Designing a minibinder for an Asp23 family protein

A lone tryptophan sits in a loop of this target, an Asp23 family protein from Actinomycetes. Around it are a leucine on a helix and a stretch of strand where greasy side chains mix with acidic ones. The starting binder, a helical protein of 94 residues, lays its first two helices against this surface.

Target: MSTPDDHPADLVAHAVLAVPGVLDLHGGAPGEVATYLPGRRVRGVRLLEPGCEVHVVLDWTAPLGDTTDRIRAALRPIVDAPVHVFVEDVAVSEGQHP

Starting binder: EEEEEEEEEEEEEERERRLERERARRLQGAMERMEEKIKKLEKLKSPLAKLIAQNLLKLLKEIVEEQAPESFKEYAKSFVKKVAELVKKIVAAQ

Here is the predicted structure of the unmutated complex.
């Protein structure tokens, strides 16, 4: 849900997490990627001037090219190019398998 | 005047080198996490383990193609070959 507090990093995170195949945003280690805000952080989002980096965990069934294209499309109205998409991990979830 | 241009070029080159090293480090971590998941699948004896391993290998190849900086590509390709051999074992055991 969007709120009056939405920072551009929050808008980016929300849009990325809504893309089918994206399971999470991943800050990585060491050297966590995040946008640091008062009292909180947005993991896996680094705003650039211009553009951004997003660091994600994908589902094992996600088609990589299609998913990254959808991420870039979802972010187009929010940030300027370039959008760098980094896949930090791929999850094999729950024993449910398509 | 020209000194300012040289400083900007040097700073940009250093930034690009730092980004390249960061990308290589992160890709190495992602590759290792995926390999570990595939190693766990080797212990299973199921047709599903074969399917998951094959798709993880496919994603690994695509991720390396998309994310590997130039200086890391040979290492990353060698890593992918190692993982492909592991997947062949999983497939053969099924």
């Amino acid at each position: 849900m969007s709120t009056p507090d939405d920072h551009p990093a929050d808008l980016v995170a929300h849009a990325v997490l809504a893309v089918p195949g994206v399971l999470d945003l991943h800050g990585g280690a060491p050297g966590e990627v995040a946008t640091y805000l008062p009292g909180r952080r947005v993991r896996g989002v680094r705003l650039l001037e211009p553009g951004c980096e997003v660091h994600v965990v994908l589902d094992w069934t996600a088609p990589l090219g299609d998913t990254t294209d959808r991420i870039r499309a979802a972010l187009r109205p929010i940030v300027d190019a370039p959008v760098h998409v980094f896949v930090e991990d791929v999850a094999v979830s729950e024993g449910q398998h398509p | 005047e020209e000194e300012e241009e040289e400083e900007e070029e040097e700073e940009e080159e250093e930034r690009e080198r730092r980004l390249e090293r960061e990308r290589a480090r992160r890709l190495q971590g992602a590759m290792e996490r995926m390999e570990e998941k595939i190693k766990k699948l080797e212990k299973l004896k199921s047709p599903l383990a074969k399917l998951i391993a094959q798709n993880l290998l496919k994603l690994l190849k695509e991720i390396v193609e998309e994310q590997a900086p130039e200086s890391f590509k040979e290492y990353a390709k060698s890593f992918v070959k190692k993982v492909a051999e592991l997947v062949k074992k999983i497939v053969a055991a099924q």

All structures and outcomes here are computed, and none has been checked by experiment. Each variant is built on the best design so far and compared with it, and substitutions are always in the binder.

Variant 1. Glu22→Val + Leu51→Phe. Glu22, on the first helix, forms a salt bridge with the target's Arg46, while Leu51, on the second, rests against the target's Trp60. The variant ranks lower. Val22 finds no steady partner and Phe51 only grazes Trp60, so either loss could be responsible.

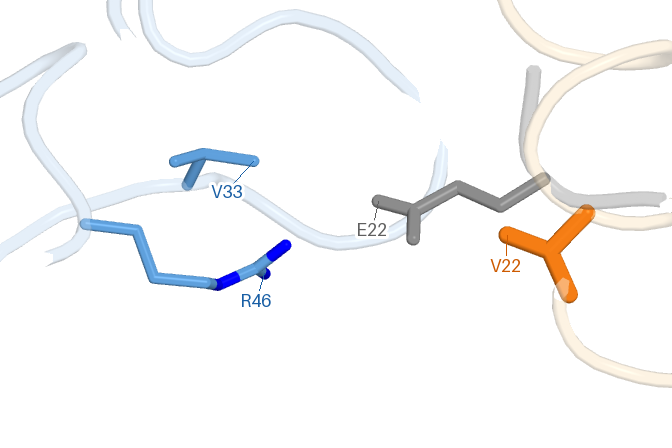
Glu22→Val near the target's Val33 and Arg46, with the old side chain in gray, the new one in orange and target residues in blue. In every panel, a dashed line is a polar contact in that particular model; a bond that most other predictions lack is treated as absent in the text.

Variant 2. Glu66→Met. This second-helix glutamate only brushes the target's Leu64. The substitution is predicted to stabilize the complex and is carried forward. Met66 settles against Leu64, although the binder's Arg23 loses its contact with the target's Phe86. A flexible, nonpolar side chain probably covers the leucine better than a carboxylate, which prefers to stay in water.

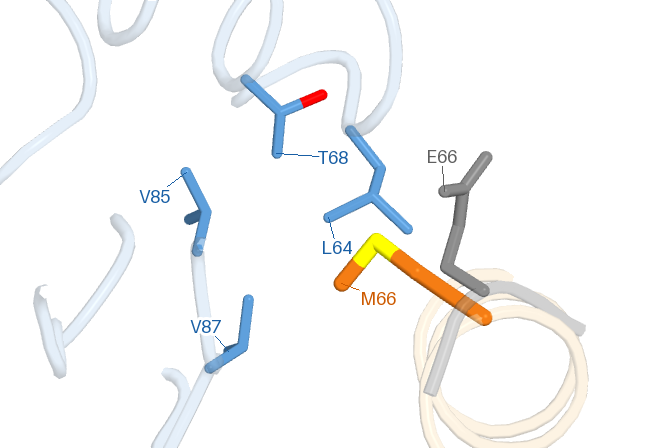
Glu66→Met with the target's Leu64, Thr68, Val85 and Val87.

Variant 3. Glu62→Arg. One helical turn earlier, Glu62 lies against the same target leucine. The result is a large predicted loss. Arg62 hardly reaches Leu64 or Gly65, while the binder's Leu59 picks up a contact with Leu64. Looser packing and the reversed charge may both contribute, but the contacts do not explain so large a drop.

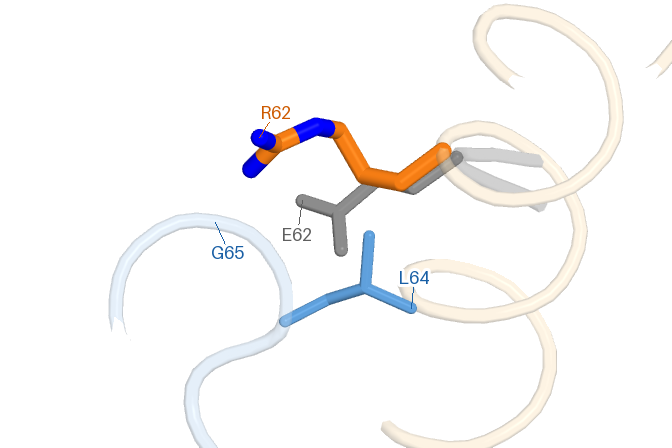
Glu62→Arg beside the target's Leu64 and Gly65.

Variant 4. Glu22→Thr + Gln67→Gly. Glu22 pairs with the target's Arg46. Gln67, on the second helix, leans on the target's Phe86 and Val87 and hydrogen-bonds to the Val87 backbone. This pair ranks far lower, and the binder can no longer be placed reliably. Glycine offers none of the glutamine's side-chain contacts and tends to loosen a helix, making it a plausible cause, though the two changes are not separated.

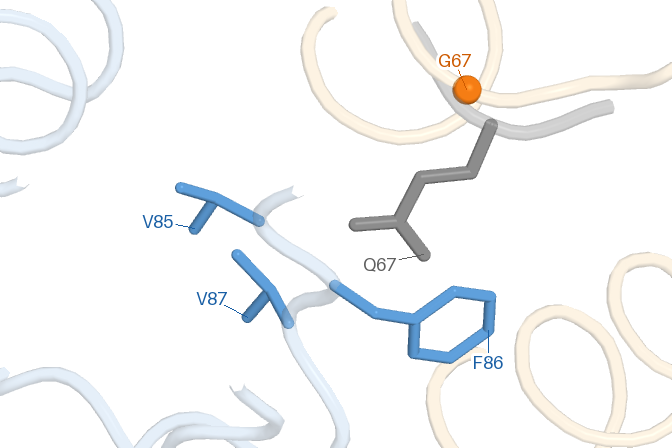
Gln67→Gly, overlaid on the earlier design's pose, with the target's Val85, Phe86 and Val87.

Variant 5. Glu22→Lys + Arg33→Glu. Besides the Glu22 bridge to Arg46, this involves first-helix Arg33, which forms a salt bridge with the target's Glu88, hydrogen-bonds to its backbone and lies along Asp89. The swap is predicted to destabilize the complex severely, leaving no dependable binding geometry. Both new residues would face their own charge, and a glutamate beside two target acids looks especially unfavorable.

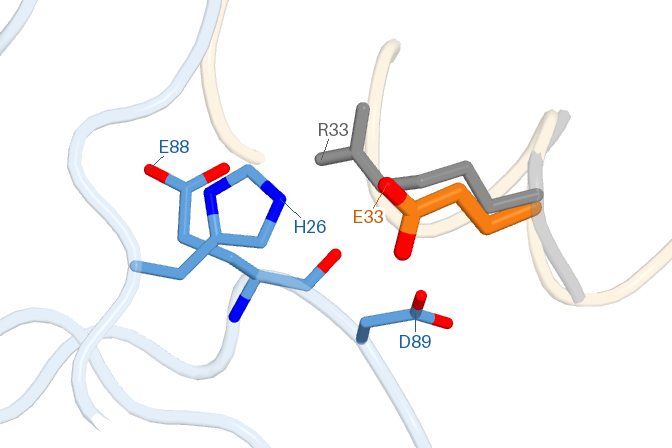
Arg33→Glu, overlaid on the earlier design's pose, near the target's His26, Glu88 and Asp89.

Variant 6. Arg33→Asn + Met34→Ile. Arg33 engages the target's Glu88 and Asp89, and its neighbor Met34 rests on the target's Val90. The ranking is essentially unchanged. Asn33 gives up the salt bridge but keeps the backbone hydrogen bond and the Asp89 contact, and Ile34 still covers Val90. The binder's Lys37 also gains a hydrogen bond to the Val90 backbone. Position 33 apparently can do without a positive charge when these other contacts are in place.

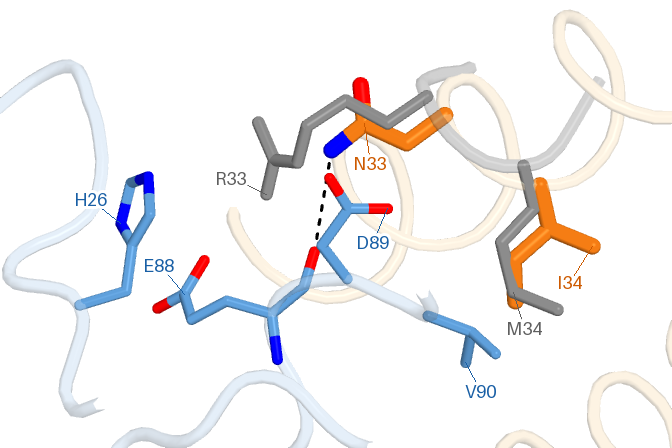
Arg33→Asn + Met34→Ile with the target's His26, Glu88, Asp89 and Val90.

Variant 7. Ile63→Tyr. Ile63, on the second helix, nestles against the target's Leu64 and Val87. With tyrosine there, the design ranks far lower and has no trustworthy pose. The likely problem is fit: a long, rigid ring with a polar tip is a poor substitute for a compact side chain between two aliphatic residues.

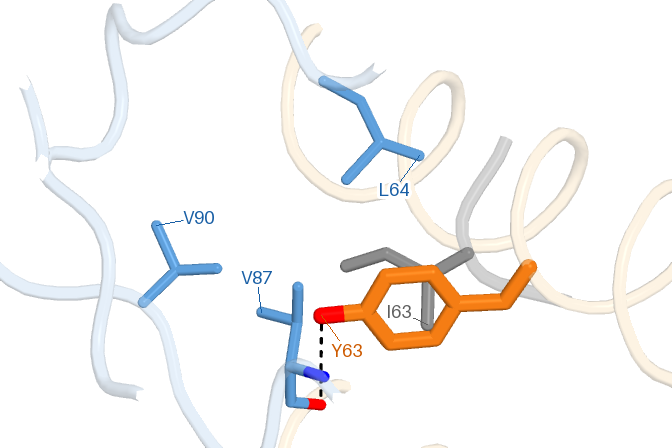
Ile63→Tyr among the target's Leu64, Val87 and Val90.

Variant 8. Arg25→Thr. On the first helix, Arg25 touches Pro30 in a target loop. The prediction hardly moves. Thr25 also sits on Pro30, and the binder's Arg26 adds a hydrogen bond to that proline's backbone. This contact seems to need neither the length nor the charge of arginine.

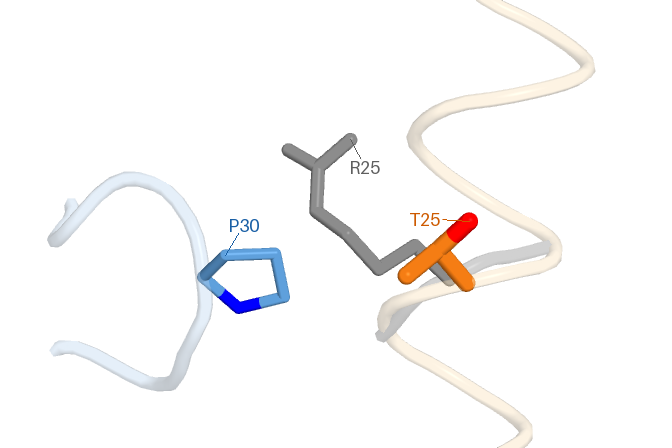
Arg25→Thr beside the target's Pro30.

Variant 9. Leu27→Trp + Ala30→His. Both sit on the first helix, where Leu27 skims the target's Phe86 and Ala30 lies against Glu88. A large predicted loss follows, with no well-defined placement for the binder. Two bulky rings may hold the helix away from the target strand, but neither can be singled out.

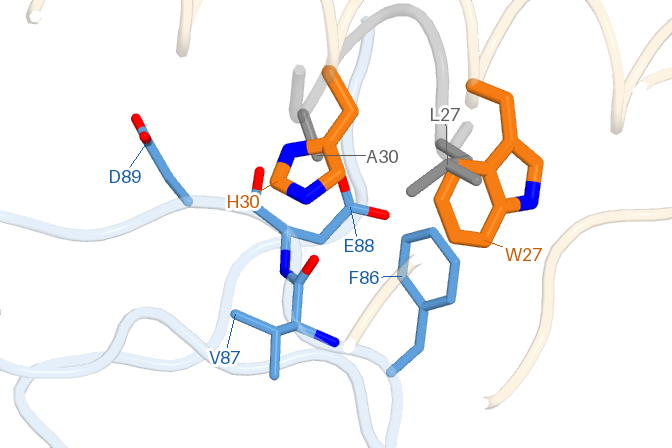
Leu27→Trp + Ala30→His facing the target's Phe86, Val87, Glu88 and Asp89.

Variant 10. Ala30→Met + Leu59→Lys. Ala30 meets the target's Glu88, and second-helix Leu59 spans the target's Trp60 and Val90. Together the substitutions are predicted to destabilize the complex. Met30 keeps the Glu88 contact, while Lys59 keeps both of the leucine's partners and adds hydrogen bonds to the backbone of Trp60 and Ala62. However, the binder's Asn55 loses its own bond to the Trp60 backbone, and Lys37 slips off Val90. The new bonds may not repay the cost of putting a charge in a greasy spot, though Met30 could share the blame.

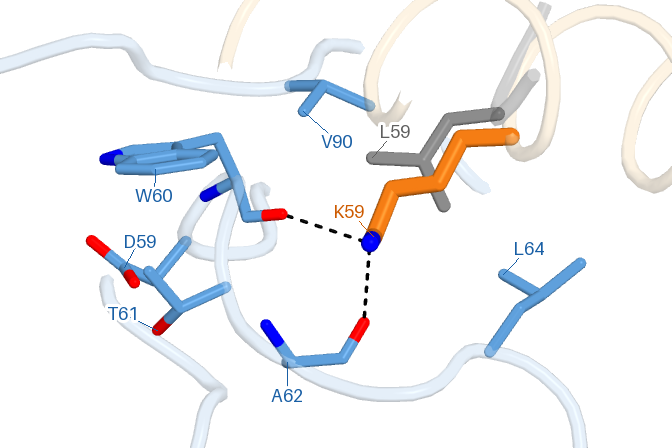
Leu59→Lys with the target's Asp59, Trp60, Thr61, Ala62, Leu64 and Val90.

Variant 11. Leu27→Ile + Lys37→Gln. Leu27 is in slight contact with the target's Phe86. Lys37, farther along the first helix, forms a salt bridge with the target's Asp89 and rests on Val90. The variant ranks lower. Ile27 remains marginal, and Gln37 hydrogen-bonds to Asp89 and the Val90 backbone. The bridge from the binder's Glu22 to Arg46 also disappears. Trading a charge pair for neutral bonds at Asp89 is a reasonable, though unproven, explanation.

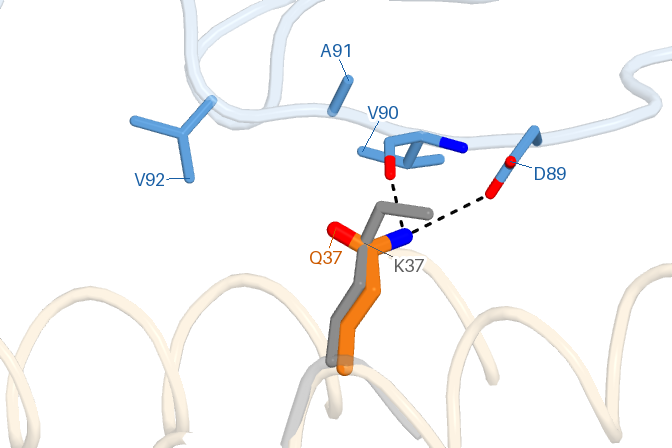
Lys37→Gln alongside the target's Asp89, Val90, Ala91 and Val92.

Variant 12. Leu59→Asp + Ile63→Thr. Between them, these second-helix residues cover the target's Trp60, Leu64, Val87 and Val90. The design falls far lower in the ranking, and its docking becomes uncertain. Shorter, polar side chains would leave this hydrophobic surface poorly covered, and aspartate is costly to remove from water.

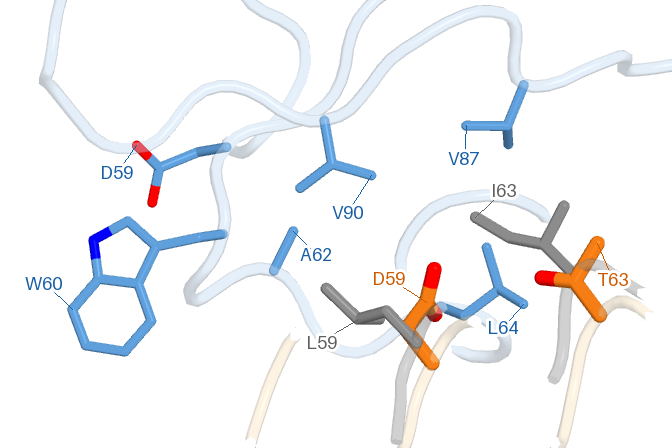
Leu59→Asp + Ile63→Thr, overlaid on the earlier design's pose, with target residues including Trp60, Leu64, Val87 and Val90.

Variant 13. Ala30→Gly + Leu56→Met. Ala30 sits against the target's Glu88, and Leu56, on the second helix, against Val90. This is a predicted gain, and both substitutions join Met66 in the best design so far. Gly30 scarcely meets Glu88, Met56 stays on Val90, and the binder's Lys37 shifts from Val90 to Ala91. Methionine's flexibility may allow a closer fit, but the contacts give no clear reason and neither change is tested alone.

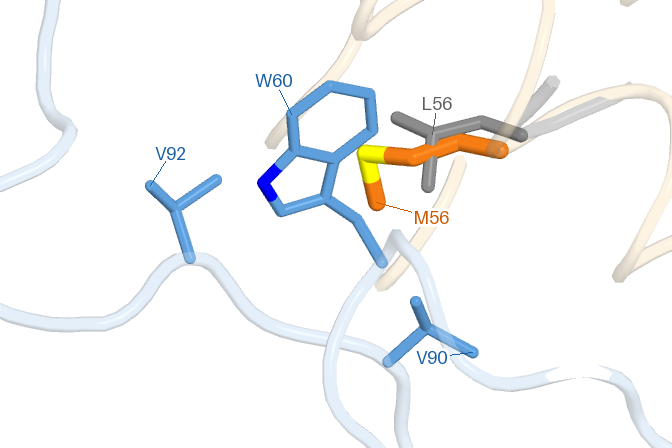
Leu56→Met near the target's Trp60, Val90 and Val92.

Variant 14. Glu62→Tyr + Ile63→Trp. Both old residues contact the target's Leu64, and Ile63 also reaches Val87. The pair is predicted to destabilize the complex greatly. There are new contacts: Tyr62 lies on Leu64 and hydrogen-bonds to Thr68, Trp63 bonds to the Val87 backbone, and the binder's Arg23 pairs with the target's Glu53. Yet position 63 leaves Leu64, Arg33 loses its Glu88 salt bridge and Asp89 contact, and Met34 comes off Val90. The large rings appear to shift the binder at the first helix's expense.

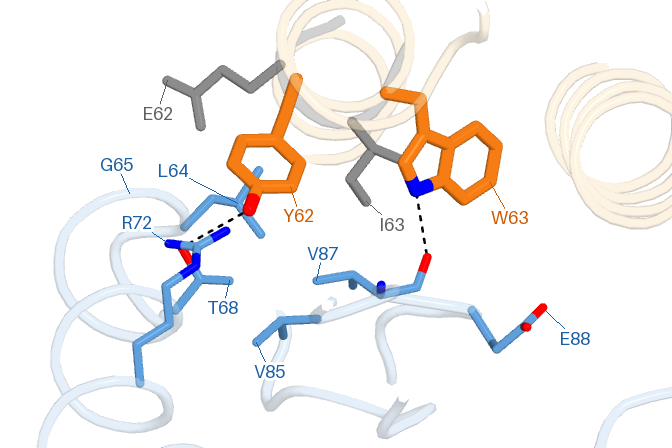
Glu62→Tyr + Ile63→Trp with target residues including Leu64, Thr68, Val87 and Glu88.

Variant 15. Arg25→Met. In the best design so far, Arg25 only skirts the target's Ala29 and Pro30. The variant ranks about level. Met25 makes firmer contact with Pro30, but as with threonine, touching this loop seems to add little.

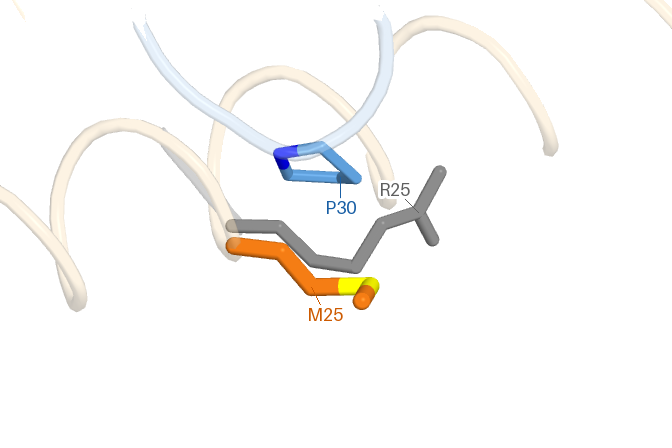
Arg25→Met next to the target's Pro30.

Variant 16. Gly30→Val. The glycine has only a glancing contact with the target's Glu88. No appreciable gain or loss is predicted. Val30 restores packing on Glu88, and the binder's Lys37 bonds to the Val90 backbone, while the contacts of Arg33 with Asp89 and Lys37 with Ala91 fade. Glycine is evidently not required, which hints that Met56 mattered more in variant 13.

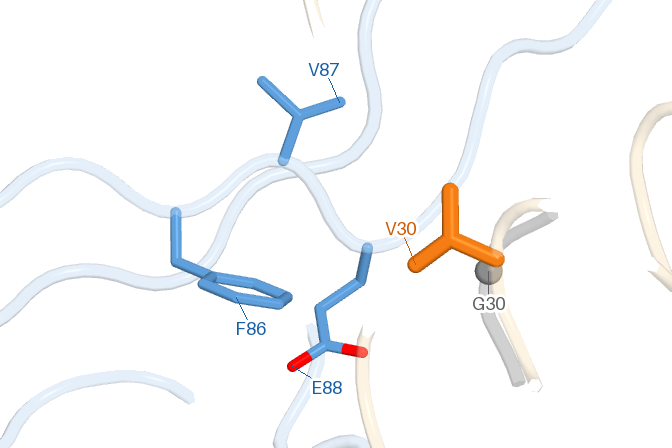
Gly30→Val facing the target's Phe86, Val87 and Glu88.

Variant 17. Lys82→Gly. Lys82 is on the binder's third helix and has no lasting contact with the target. The ranking stays about where it was. Gly82 makes no steady contact either, so the interface probably feels little of the change, although glycine can weaken a helix.

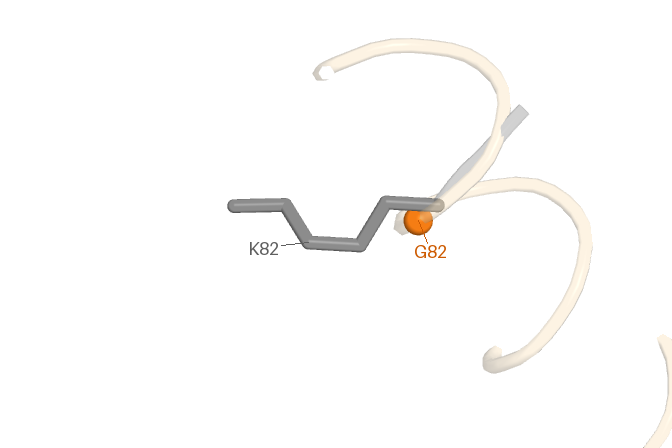
Lys82→Gly, with no target residue close enough to be drawn.

Variant 18. Glu22→Arg. This time the glutamate that pairs with the target's Arg46 is changed alone. The predicted stability of the complex is much the same. Arg22 gives up the salt bridge and rests on the target's Pro30. The bridge therefore looks replaceable, which points toward the accompanying substitutions in variants 1, 4 and 5, without clearing the different residues tried at position 22 there.

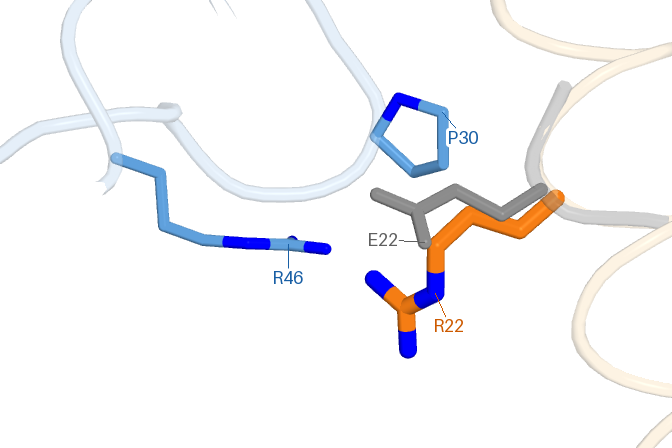
Glu22→Arg with the target's Pro30 and Arg46.

Variant 19. Met34→Phe + Gln67→His. Met34 covers the target's Val90, and Gln67 holds Phe86 and Val87 through packing and a backbone hydrogen bond. The predicted loss is large, and no reliable arrangement of the complex emerges. Histidine may be unable to reproduce the glutamine's bond, or phenylalanine may crowd a site that accepted isoleucine.

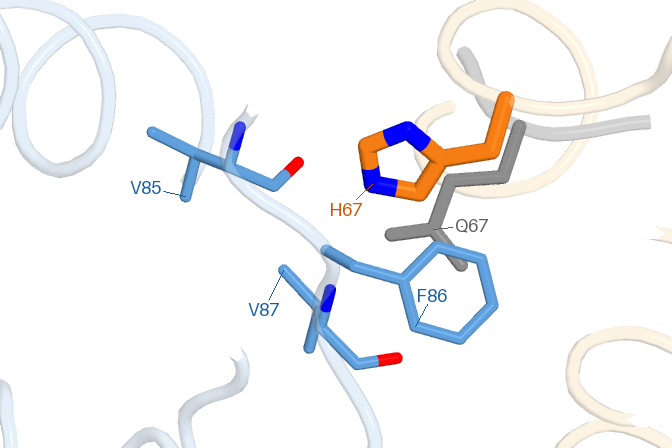
Gln67→His beside the target's Val85, Phe86 and Val87.

The best design overall comes from variant 13 and carries Ala30→Gly + Leu56→Met + Glu66→Met. It ranks higher than the starting binder, and its interface is predicted with confidence.

Final binder: EEEEEEEEEEEEEERERRLERERARRLQGGMERMEEKIKKLEKLKSPLAKLIAQNMLKLLKEIVEMQAPESFKEYAKSFVKKVAELVKKIVAAQ

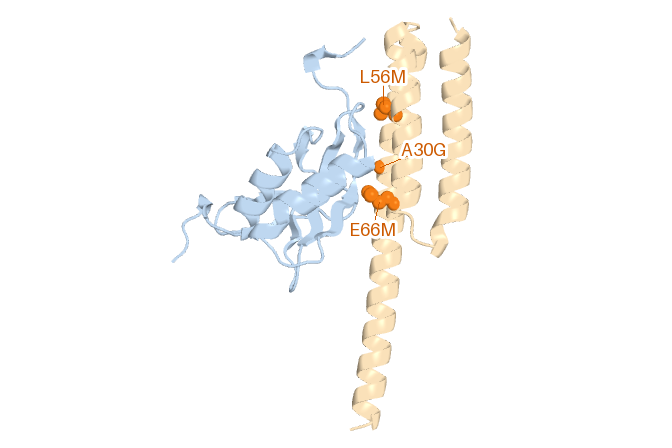
The whole final complex, with the target in pale blue, the binder in pale orange and the side chains that differ from the start as orange spheres.

For this target, the predictions favor medium-sized nonpolar side chains over the patch formed by its Trp60, Leu64, Val87 and Val90. The binder supplies these through Met56, Leu59, Ile63 and Met66, with methionine or isoleucine at position 34. Met66, which reaches Leu64 and Thr68 in the final model, is the only substitution that brings a predicted gain by itself. Nearby, the binder's Leu41, Leu44, Leu48 and Ile52 gather around the target's Pro98, though they were never varied.

Around that patch, the favored designs bond to the target's backbone, with Asn55 reaching Trp60, Gln67 reaching Val87, and arginine or asparagine at position 33 reaching Glu88. They also keep Glu62 beside the target's Leu64 and meet the acidic Glu88 and Asp89 with Arg26, Arg33 and Lys37. Binder positions 22, 25 and 82 tolerate some change, and position 30 accepts small residues.

The predictions argue most directly against tyrosine at position 63 and arginine at 62. Paired substitutions also caution against a charge at 59, an acid at 33, large rings facing the target strand, and giving up Lys37 or Gln67. New hydrogen bonds are no guarantee of a predicted gain when they come at the cost of existing contacts.